# Editing a minibinder against a bacterial four helix bundle protein

Target, a bacterial four helix bundle protein: MNNKGYFRFEKLEVWKDAREFVSLVYRITANFPSKERFGLVDQIRRAAVSIALNIAEGSTKGSDADFRRFLKMAQGSINEVVTGFYISLDQRFISQKAFDQVYDFSLKLNARLNALIKSLSR

Starting minibinder: SEEVEKEKAALEKIAEEVEKDHDAESEKLLKEAAKATEVEDFIDIMKKLLAALDTFDAAMIEYLRKMAPLN

Here is the predicted structure of the unmutated complex.
Amino acid sequence: MNNKGYFRFEKLEVWKDAREFVSLVYRITANFPSKERFGLVDQIRRAAVSIALNIAEGSTKGSDADFRRFLKMAQGSINEVVTGFYISLDQRFISQKAFDQVYDFSLKLNARLNALIKSLSR
Amino acid sequence: SEEVEKEKAALEKIAEEVEKDHDAESEKLLKEAAKATEVEDFIDIMKKLLAALDTFDAAMIEYLRKMAPLN
């Protein structure tokens, strides 16, 4: 109900995208070989959760400068997810189609973060 | 030896149960995250996912440590 500084649904849109991305990452990595769940899957999932956490924590900060810093950290974590999925594709743990799904989502999420960062720079 | 193979099988069964429990916990937390309407609740859920990953990592490190001398 209460929303500090922004309309709830605008923050919810970026926040909703991050939630959907985490769920997508978990779904795709659920089919990896069991031996990789501990190593590669764990690293990819941590990076995905970090995206969502940085967006959410950043949104609670008292300054636009702090929020921008957290959004940039979220972008770094997007790159970590993408790198992990490039490795996954190389190892044939996922199909090209599954990789394209995650990659396209990551591009859209990153573009939305860029727009939000730009809006906070004014 | 037969003793080693029995010990390996027991460790593998425990590891399978750990993976299953982790998957169930993760699915539950992701369902909760999808319903979250407050940012503070969402933050708490994400922190619980990270904690679940930490717990899983610790369990699997222990499994590998016990399995190594048996291979």
């Amino acid at each position: 109900m209460n929303n500090k500084g922004y309309f709830r649904f605008e923050k919810l849109e970026v926040w909703k995208d991050a939630r959907e991305f985490v769920s997508l990452v978990y779904r795709i990595t659920a089919n990896f070989p069991s031996k990789e769940r501990f190593g590669l899957v764990d690293q990819i999932r941590r990076a995905a959760v970090s995206i969502a956490l940085n967006i959410a924590e950043g949104s609670t900060k008292g300054s636009d400068a702090d929020f921008r810093r957290f959004l940039k950290m979220a972008q770094g974590s997007i790159n970590e997810v993408v790198t992990g999925f490039y490795i996954s594709l190389d190892q044939r743990f996922i199909s090209q189609k599954a990789f394209d799904q995650v990659y396209d989502f990551s591009l859209k999420l990153n573009a939305r973060l860029n727009a939000l960062i730009k809006s906070l720079s004014r | 030896s037969e003793e080693v193979e029995k010990e390996k099988a027991a460790l593998e069964k425990i590891a399978e149960e750990v993976e299953k429990d982790h998957d169930a916990e993760s699915e539950k937390l992701l369902k909760e995250a999808a319903k979250a309407t407050e940012v503070e609740d969402f933050i708490d859920i994400m922190k619980k996912l990270l904690a679940a990953l930490d717990t899983f990592d610790a369990a699997m490190i222990e499994y590998l440590r016990k399995m190594a001398p048996l291979n």

Every structure and every effect on binding described here came from computation, and none was measured in an experiment.

## Glu38Lys and Leu49Tyr

The first trial changed the binder's loop residue Glu38, which grazed target Asn2 and Trp15, and Leu49 in helix 2, which rested on target Val49. The variant greatly underperformed the starting design in silico and had no reliable binding pose. Tyrosine may have been too bulky, but the charge reversal could equally have been responsible.

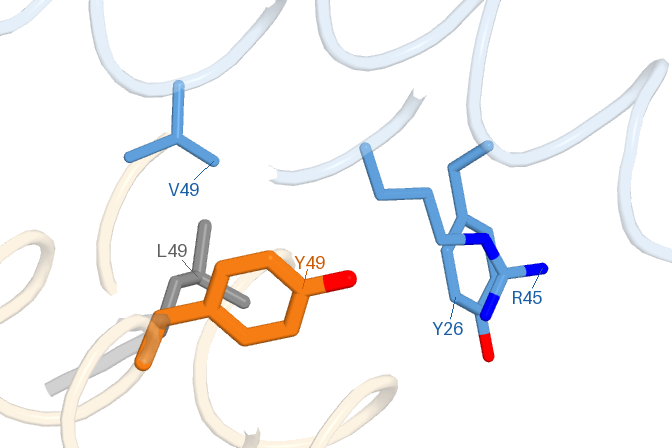
Leu49Tyr near target Tyr26, Arg45 and Val49, with the old side chain in gray, the new one in orange and the target's residues in blue. Dashes in these pictures mark polar contacts in a single prediction; the discussion ignores those that don't recur across predictions.

## Asp54Asn

Asp54, in binder helix 2, formed a salt bridge with target Arg46. Replacing it with asparagine was predicted to be harmless, though no improvement, and the starting sequence remained the working design. The neutral amide hydrogen-bonded to the same arginine, suggesting that a polar partner sufficed here without a full charge.

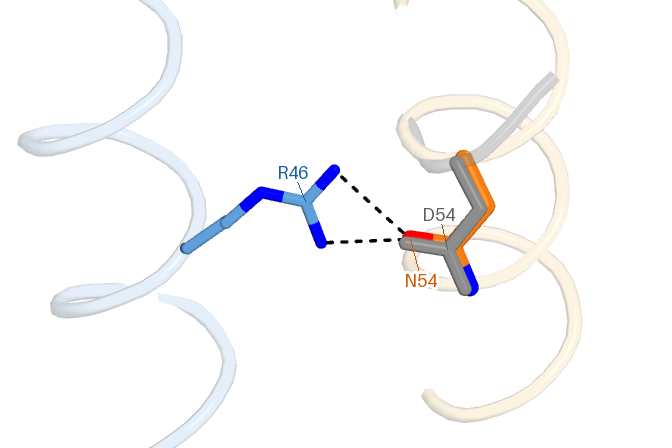
Asp54Asn beside target Arg46.

## Ala34Tyr and Met60Tyr

Tyrosines replaced Ala34 of binder helix 1, at the fringe of target Arg19, and Met60 of helix 2, which lay against target Phe38. Predicted affinity fell sharply, and the binder could not be placed with confidence. Either rigid ring might have crowded a space suited to a small or flexible side chain.

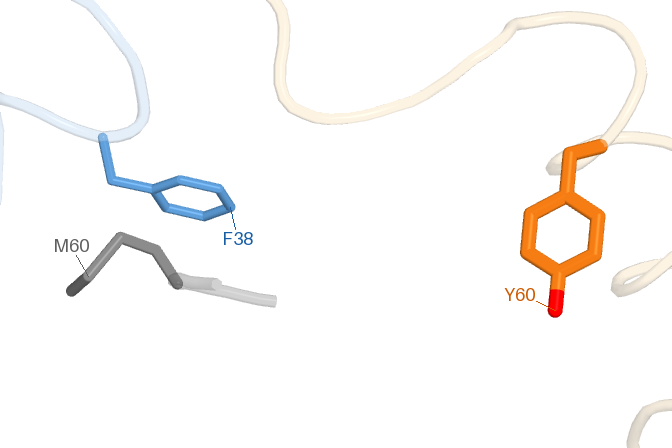
Met60Tyr near target Phe38, with the variant overlaid on the working design's pose.

## Ile43Thr and Leu49Val

Two hydrophobic side chains in binder helix 2 were shortened: Ile43, which covered target Leu53, Ala56 and Glu57, and Leu49, which met target Val49. The result was a far poorer predicted binder with an uncertain pose. Lost nonpolar surface was a plausible cause, although the two edits could not be separated.

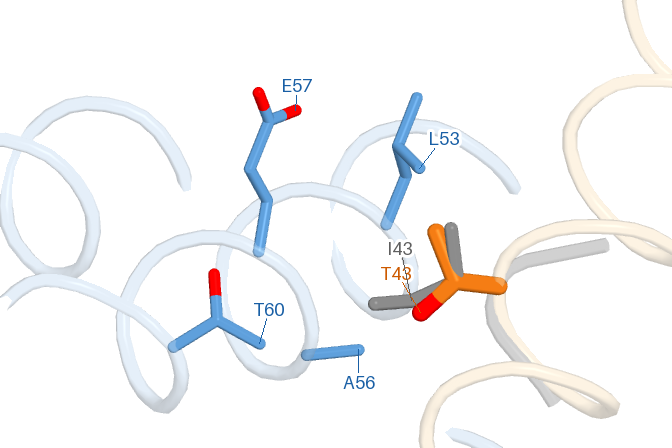
Ile43Thr among target Leu53, Ala56, Glu57 and Thr60.

## Phe56Leu

The ring of Phe56, in binder helix 2, leaned on target Arg37 and Phe38. With leucine there, predicted affinity was essentially unchanged, and the edit was not kept. Leu56 made no persistent target contact, and binder Ala36 lost its backbone hydrogen bond to target Arg19. The ring seemed dispensable, perhaps because other binder residues also covered Phe38.

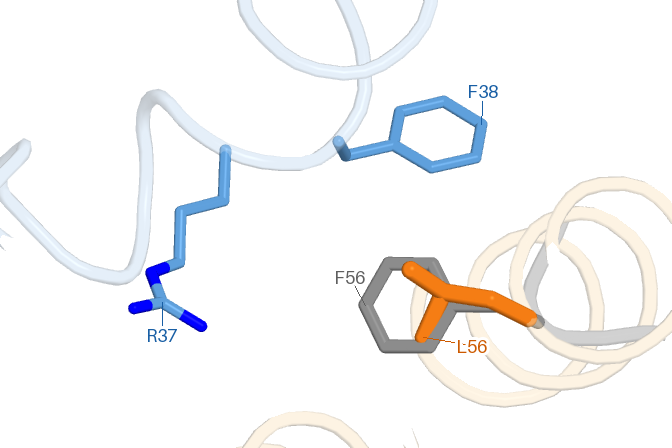
Phe56Leu beside target Arg37 and Phe38.

## Ala36Gln

Glutamine replaced the binder's loop residue Ala36, whose backbone hydrogen-bonded to target Arg19. This edit was predicted to destabilize the complex severely, and no dependable pose emerged. A backbone bond does not require a particular side chain, so the long polar group may instead have fitted poorly or altered the loop's shape.

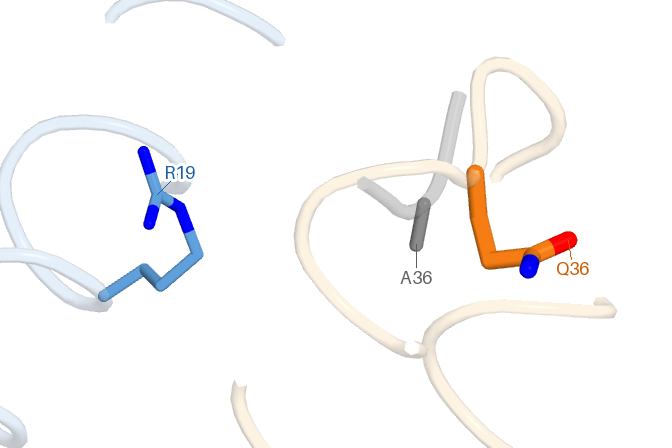
Ala36Gln near target Arg19.

## Phe42Leu and Ile43Lys

In binder helix 2, Phe42 nestled among target Trp15, Arg19, Ala52 and Ala56, while Ile43 adjoined Leu53, Ala56 and Glu57. Changing them to leucine and lysine was predicted to be very harmful and left the binding mode unresolved. Removing a ring and introducing a charge probably disrupted this largely hydrophobic patch, though neither edit was tested alone.

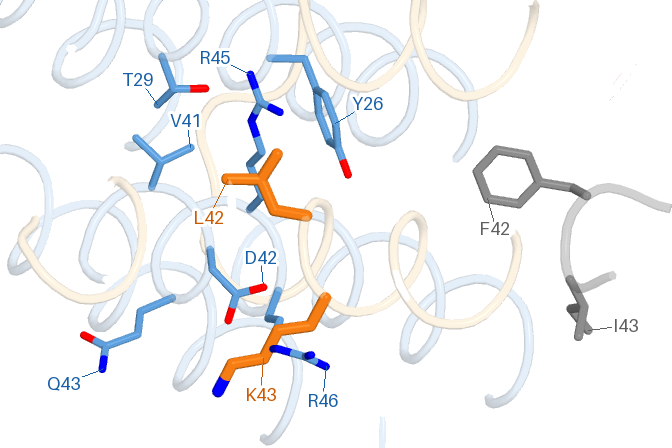
Phe42Leu and Ile43Lys, with the variant overlaid on the working design's pose and target Tyr26, Thr29, Val41, Asp42, Gln43, Arg45 and Arg46 drawn.

## Ala36Gly and Ile43Leu

This trial removed the methyl group of binder Ala36, the backbone partner of target Arg19, and exchanged Ile43, on target Leu53, Ala56 and Glu57, for its isomer. The variant underperformed by a wide margin in silico, without a credible pose. Glycine might have loosened the loop, or leucine's different branching might have spoiled the fit.

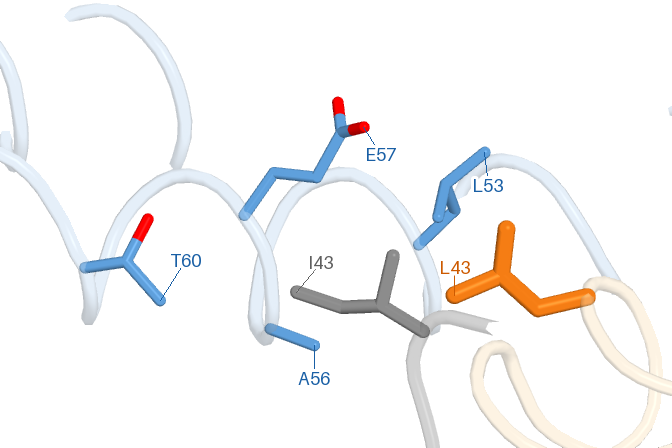
Ile43Leu near target Leu53, Ala56, Glu57 and Thr60, with the variant overlaid on the working design's pose.

## Ala33Leu

Ala33, late in binder helix 1, only brushed target Arg19. Leucine at this position gave a better predicted binder, which became the working design. The longer side chain reached both the arginine and target Val22. Arginine's hydrocarbon stem can support nonpolar packing, and the added contact may have helped in this sequence.

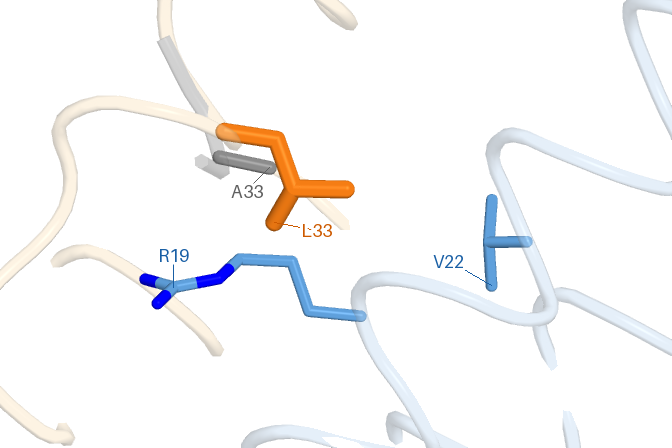
Ala33Leu beside target Arg19 and Val22.

## Met46Thr and Leu64His

Both edits made binder helix 2 more polar, at Met46, which contacted target Val49, Ala52 and Leu53, and at Leu64, which contacted target Phe38. The pair was predicted to be neutral and was not adopted. Thr46 and His64 retained those partners, and binder Leu33 gained a backbone hydrogen bond to target Arg19. Threonine's methyl group and histidine's ring apparently supplied adequate packing.

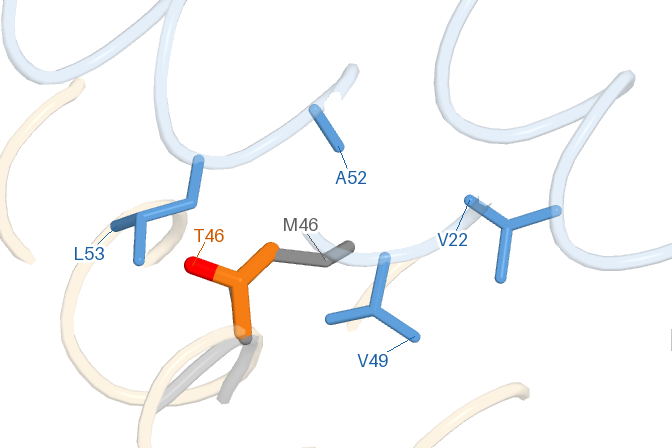
Met46Thr among target Val22, Val49, Ala52 and Leu53.

## Ala15Arg and His22Asp

These edits lay in binder helix 1, where Ala15 had marginal contact with target Lys35, as did His22 with target Arg45. The variant outperformed the working design in silico, and both edits were carried forward. Arg15 hydrogen-bonded to target Ser34, and Asp22 formed a salt bridge with target Arg37. Binder Glu19 also began to hydrogen-bond to Ser34 and lean on Arg37. The gain plausibly came from this polar network, with neither edit's share established.

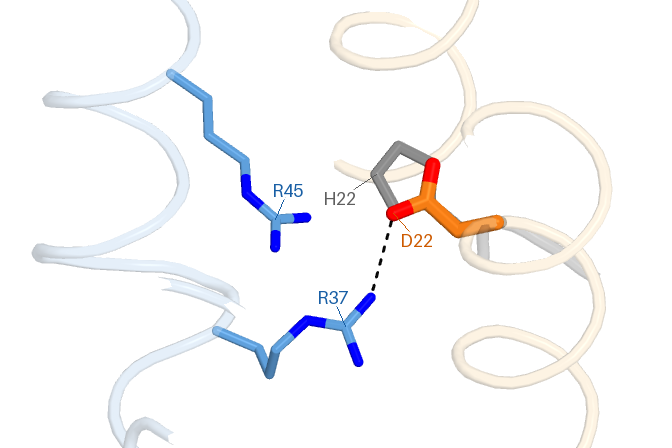
His22Asp near target Arg37 and Arg45.

## Glu19Ile and Ala36Val

Branched hydrophobic residues replaced binder Glu19, which engaged target Ser34 and Arg37, and Ala36, whose backbone bonded to target Arg19. Predicted affinity rose, and the pair entered the working design. Ile19 gave up the hydrogen bond but stayed against Arg37, while Val36 kept the backbone bond and reached target Trp15. Binder Arg15 added packing and a hydrogen bond to the backbone of Ser34, although Leu33 lost touch with target Val22. Compact, nonpolar valine may have suited the loop better than glutamine had, but Ile19 could also have contributed.

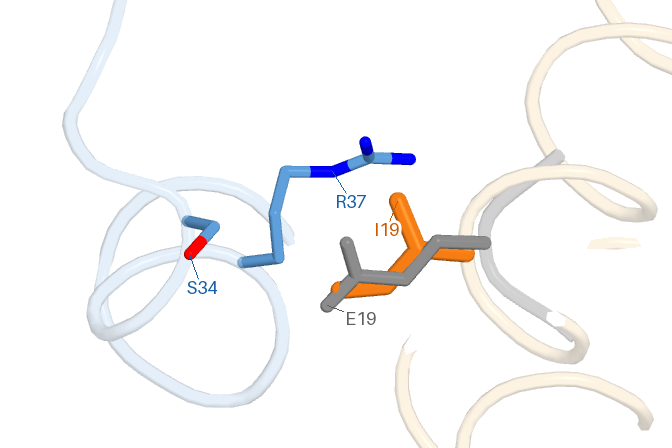
Glu19Ile beside target Ser34 and Arg37.

## Thr37Ile and Met46Gln

The binder's loop residue Thr37 skimmed target Trp15, and Met46 sat on target Val49, Ala52 and Leu53. Isoleucine and glutamine at these positions were predicted to destabilize the complex greatly, yielding no trustworthy pose. Glutamine might have buried an unpaired amide where the smaller threonine had been tolerated, or isoleucine might have disturbed the loop.

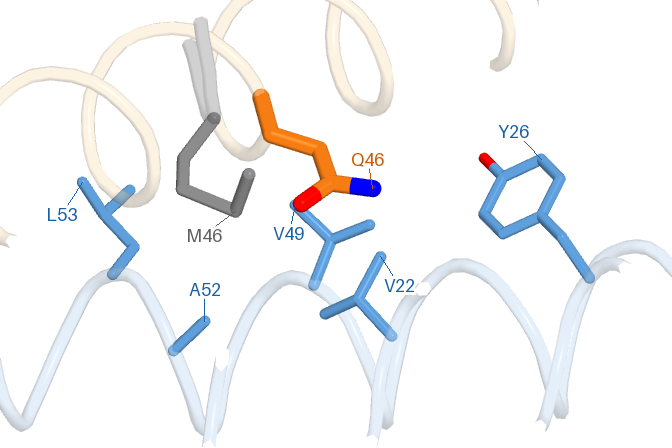
Met46Gln near target Val22, Tyr26, Val49, Ala52 and Leu53, with the variant overlaid on the working design's pose.

## Leu33Lys and Leu53Arg

Positive charges replaced binder Leu33, which rested on target Arg19, and binder Leu53 in helix 2, which lay along target Arg45 and Arg46. The variant was a much poorer predicted binder, and its placement was uncertain. Both positions faced arginines, so repulsion and lost hydrophobic packing were likely explanations at either site.

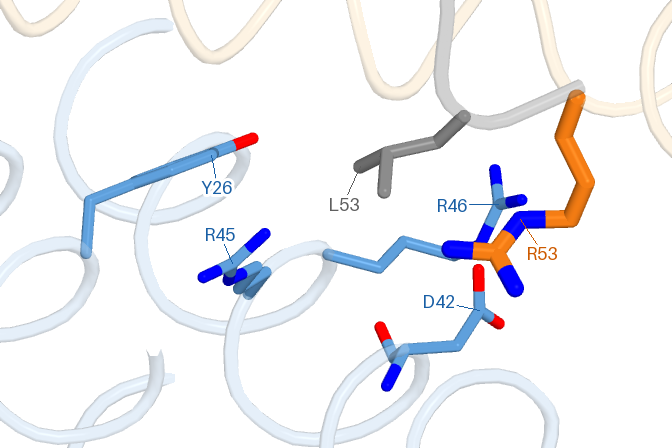
Leu53Arg near target Tyr26, Asp42, Arg45 and Arg46, with the variant overlaid on the working design's pose.

## Leu33Ala

Binder Leu33, now contacting only target Arg19, was returned to alanine. Predicted affinity held about level, and the working design kept leucine. Ala33 still touched the arginine and formed a backbone hydrogen bond to it. Leucine's earlier advantage therefore seemed to depend on context, perhaps fading once its contact with target Val22 had gone.

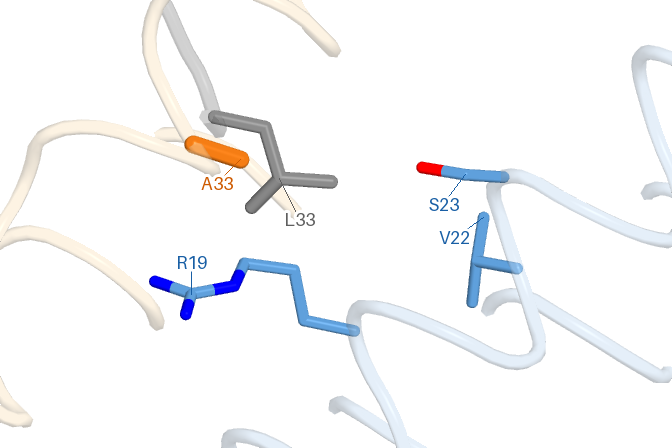
Leu33Ala near target Arg19, Val22 and Ser23.

## Ala34Ile and Leu53Gln

This trial enlarged binder Ala34, at the edge of target Arg19, and put an amide in place of binder Leu53, against target Arg45 and Arg46. The combination was predicted to be highly harmful, and the model found no convincing pose. Position 53 may have needed a nonpolar group on the arginine stems, or position 34 may have lacked room, as was also possible with tyrosine.

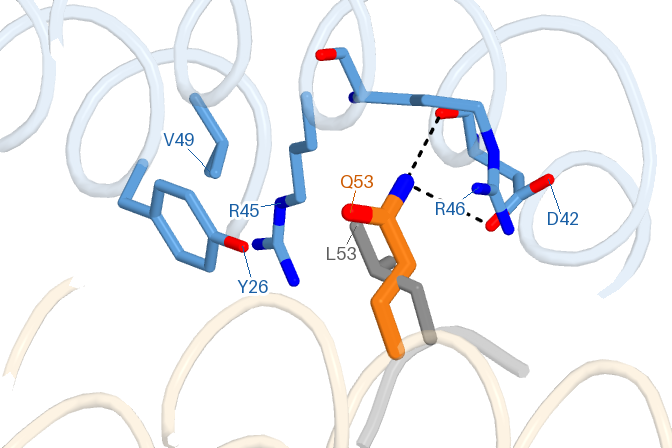
Leu53Gln among target Tyr26, Asp42, Arg45, Arg46 and Val49.

## Leu33Ala and Leu50Tyr

Alanine again replaced binder Leu33, next to target Arg19, while tyrosine replaced Leu50, which met target Val49 from helix 2. The variant matched the working design in silico and was set aside. Ala33 bonded to Arg19 through its backbone, and Tyr50 spread across target Arg46, Val49 and Leu53. Binder Leu49 gained contact with target Tyr26, but binder Met46 and Lys47 lost their packing on target Val49 and Leu53, respectively. Since Leu33Ala alone had been neutral, the ring appeared to redistribute packing without net benefit.

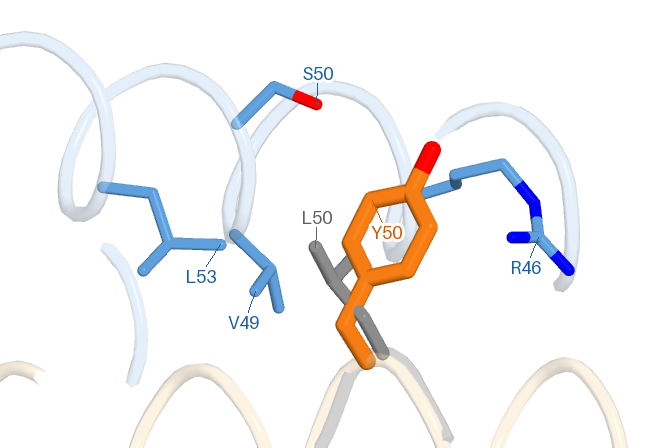
Leu50Tyr among target Arg46, Val49, Ser50 and Leu53.

## Arg15Pro

Binder Arg15 lay against target Ser34 and hydrogen-bonded to it, including to its backbone. With proline in its place, predicted affinity fell, and the edit was dropped. Pro15 had no lasting target contact, and binder Leu11 gained contact with target Phe38 while Ile61 lost it. The missing hydrogen bonds probably mattered, but proline's tendency to distort helices offered another explanation.

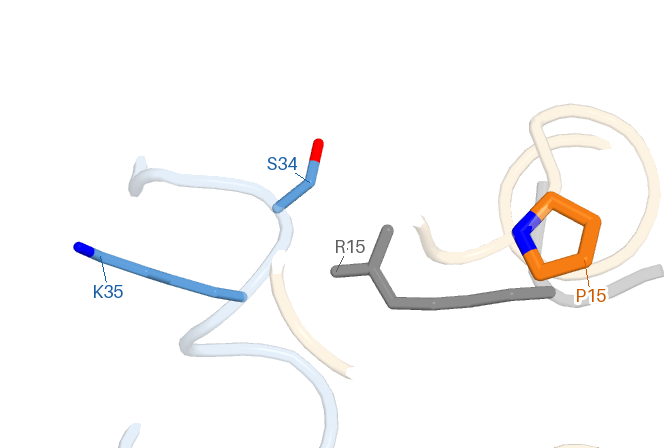
Arg15Pro near target Ser34 and Lys35.

## Leu30Val and Leu33Phe

In binder helix 1, Leu30, which contacted target Tyr26, was shortened, and Leu33, on target Arg19, became aromatic. Together the edits were predicted to be very harmful, leaving no well-defined pose. Valine may have fallen short of the tyrosine, or phenylalanine may have overfilled a site that accepted alanine and leucine.

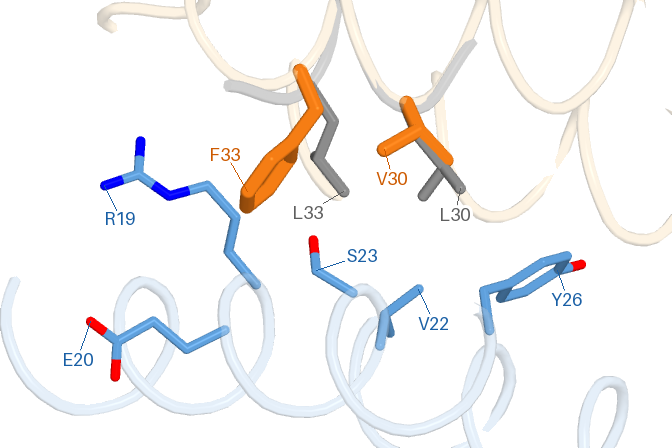
Leu30Val and Leu33Phe near target Arg19, Glu20, Val22, Ser23 and Tyr26, with the variant overlaid on the working design's pose.

## The best design and what the predictions favored

The best design carried Ala15Arg, Glu19Ile, His22Asp, Ala33Leu and Ala36Val. It was a far better predicted binder than the starting design, and its interface was modelled with confidence.

Its sequence was: SEEVEKEKAALEKIREEVIKDDDAESEKLLKELAKVTEVEDFIDIMKKLLAALDTFDAAMIEYLRKMAPLN

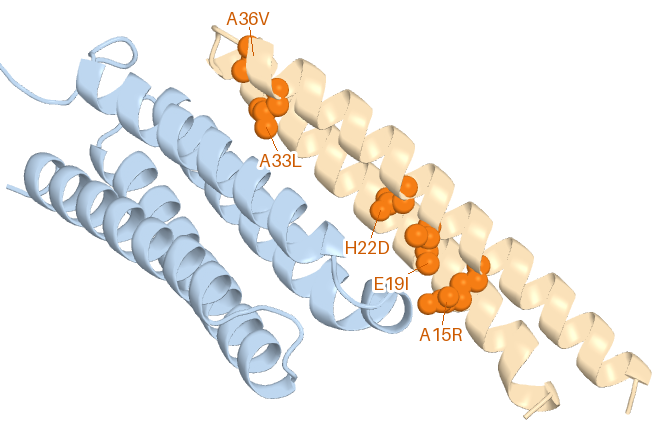
The whole final complex, with the target in pale blue, the binder in pale orange and the side chains that differ from the start as orange spheres.

The predictions favored a hydrophobic face on binder helix 2. Phe42, Ile43, Met46, Leu49 and Leu50 covered the target surface running from Trp15 across Ala56, Leu53 and Ala52 to Val49, while binder Leu53 lay on Arg45 and Arg46. Every variant altering binder position 42, 43, 49 or 53 scored far worse, although each carried a second edit. Threonine at 46, leucine at 56, histidine at 64 and tyrosine at 50 were tolerated.

Around this core, the target's arginines took acidic or polar partners at their tips and nonpolar groups alongside. Binder Asp22 and Asp23 paired with target Arg37, with Ile19 packed against it, and either aspartate or asparagine at 54 served target Arg46. The favored designs also had arginine at 15 to bond with target Ser34, leucine at 30 against target Tyr26, leucine or alanine at 33 beside target Arg19, and valine at 36 against target Trp15.

The clearest single edits to avoid were glutamine at binder position 36 and proline at 15. On the weaker evidence of paired edits, the predictions also disfavored positive charges facing the target's arginines, long polar side chains on the hydrophobic face, and bulky residues at 34.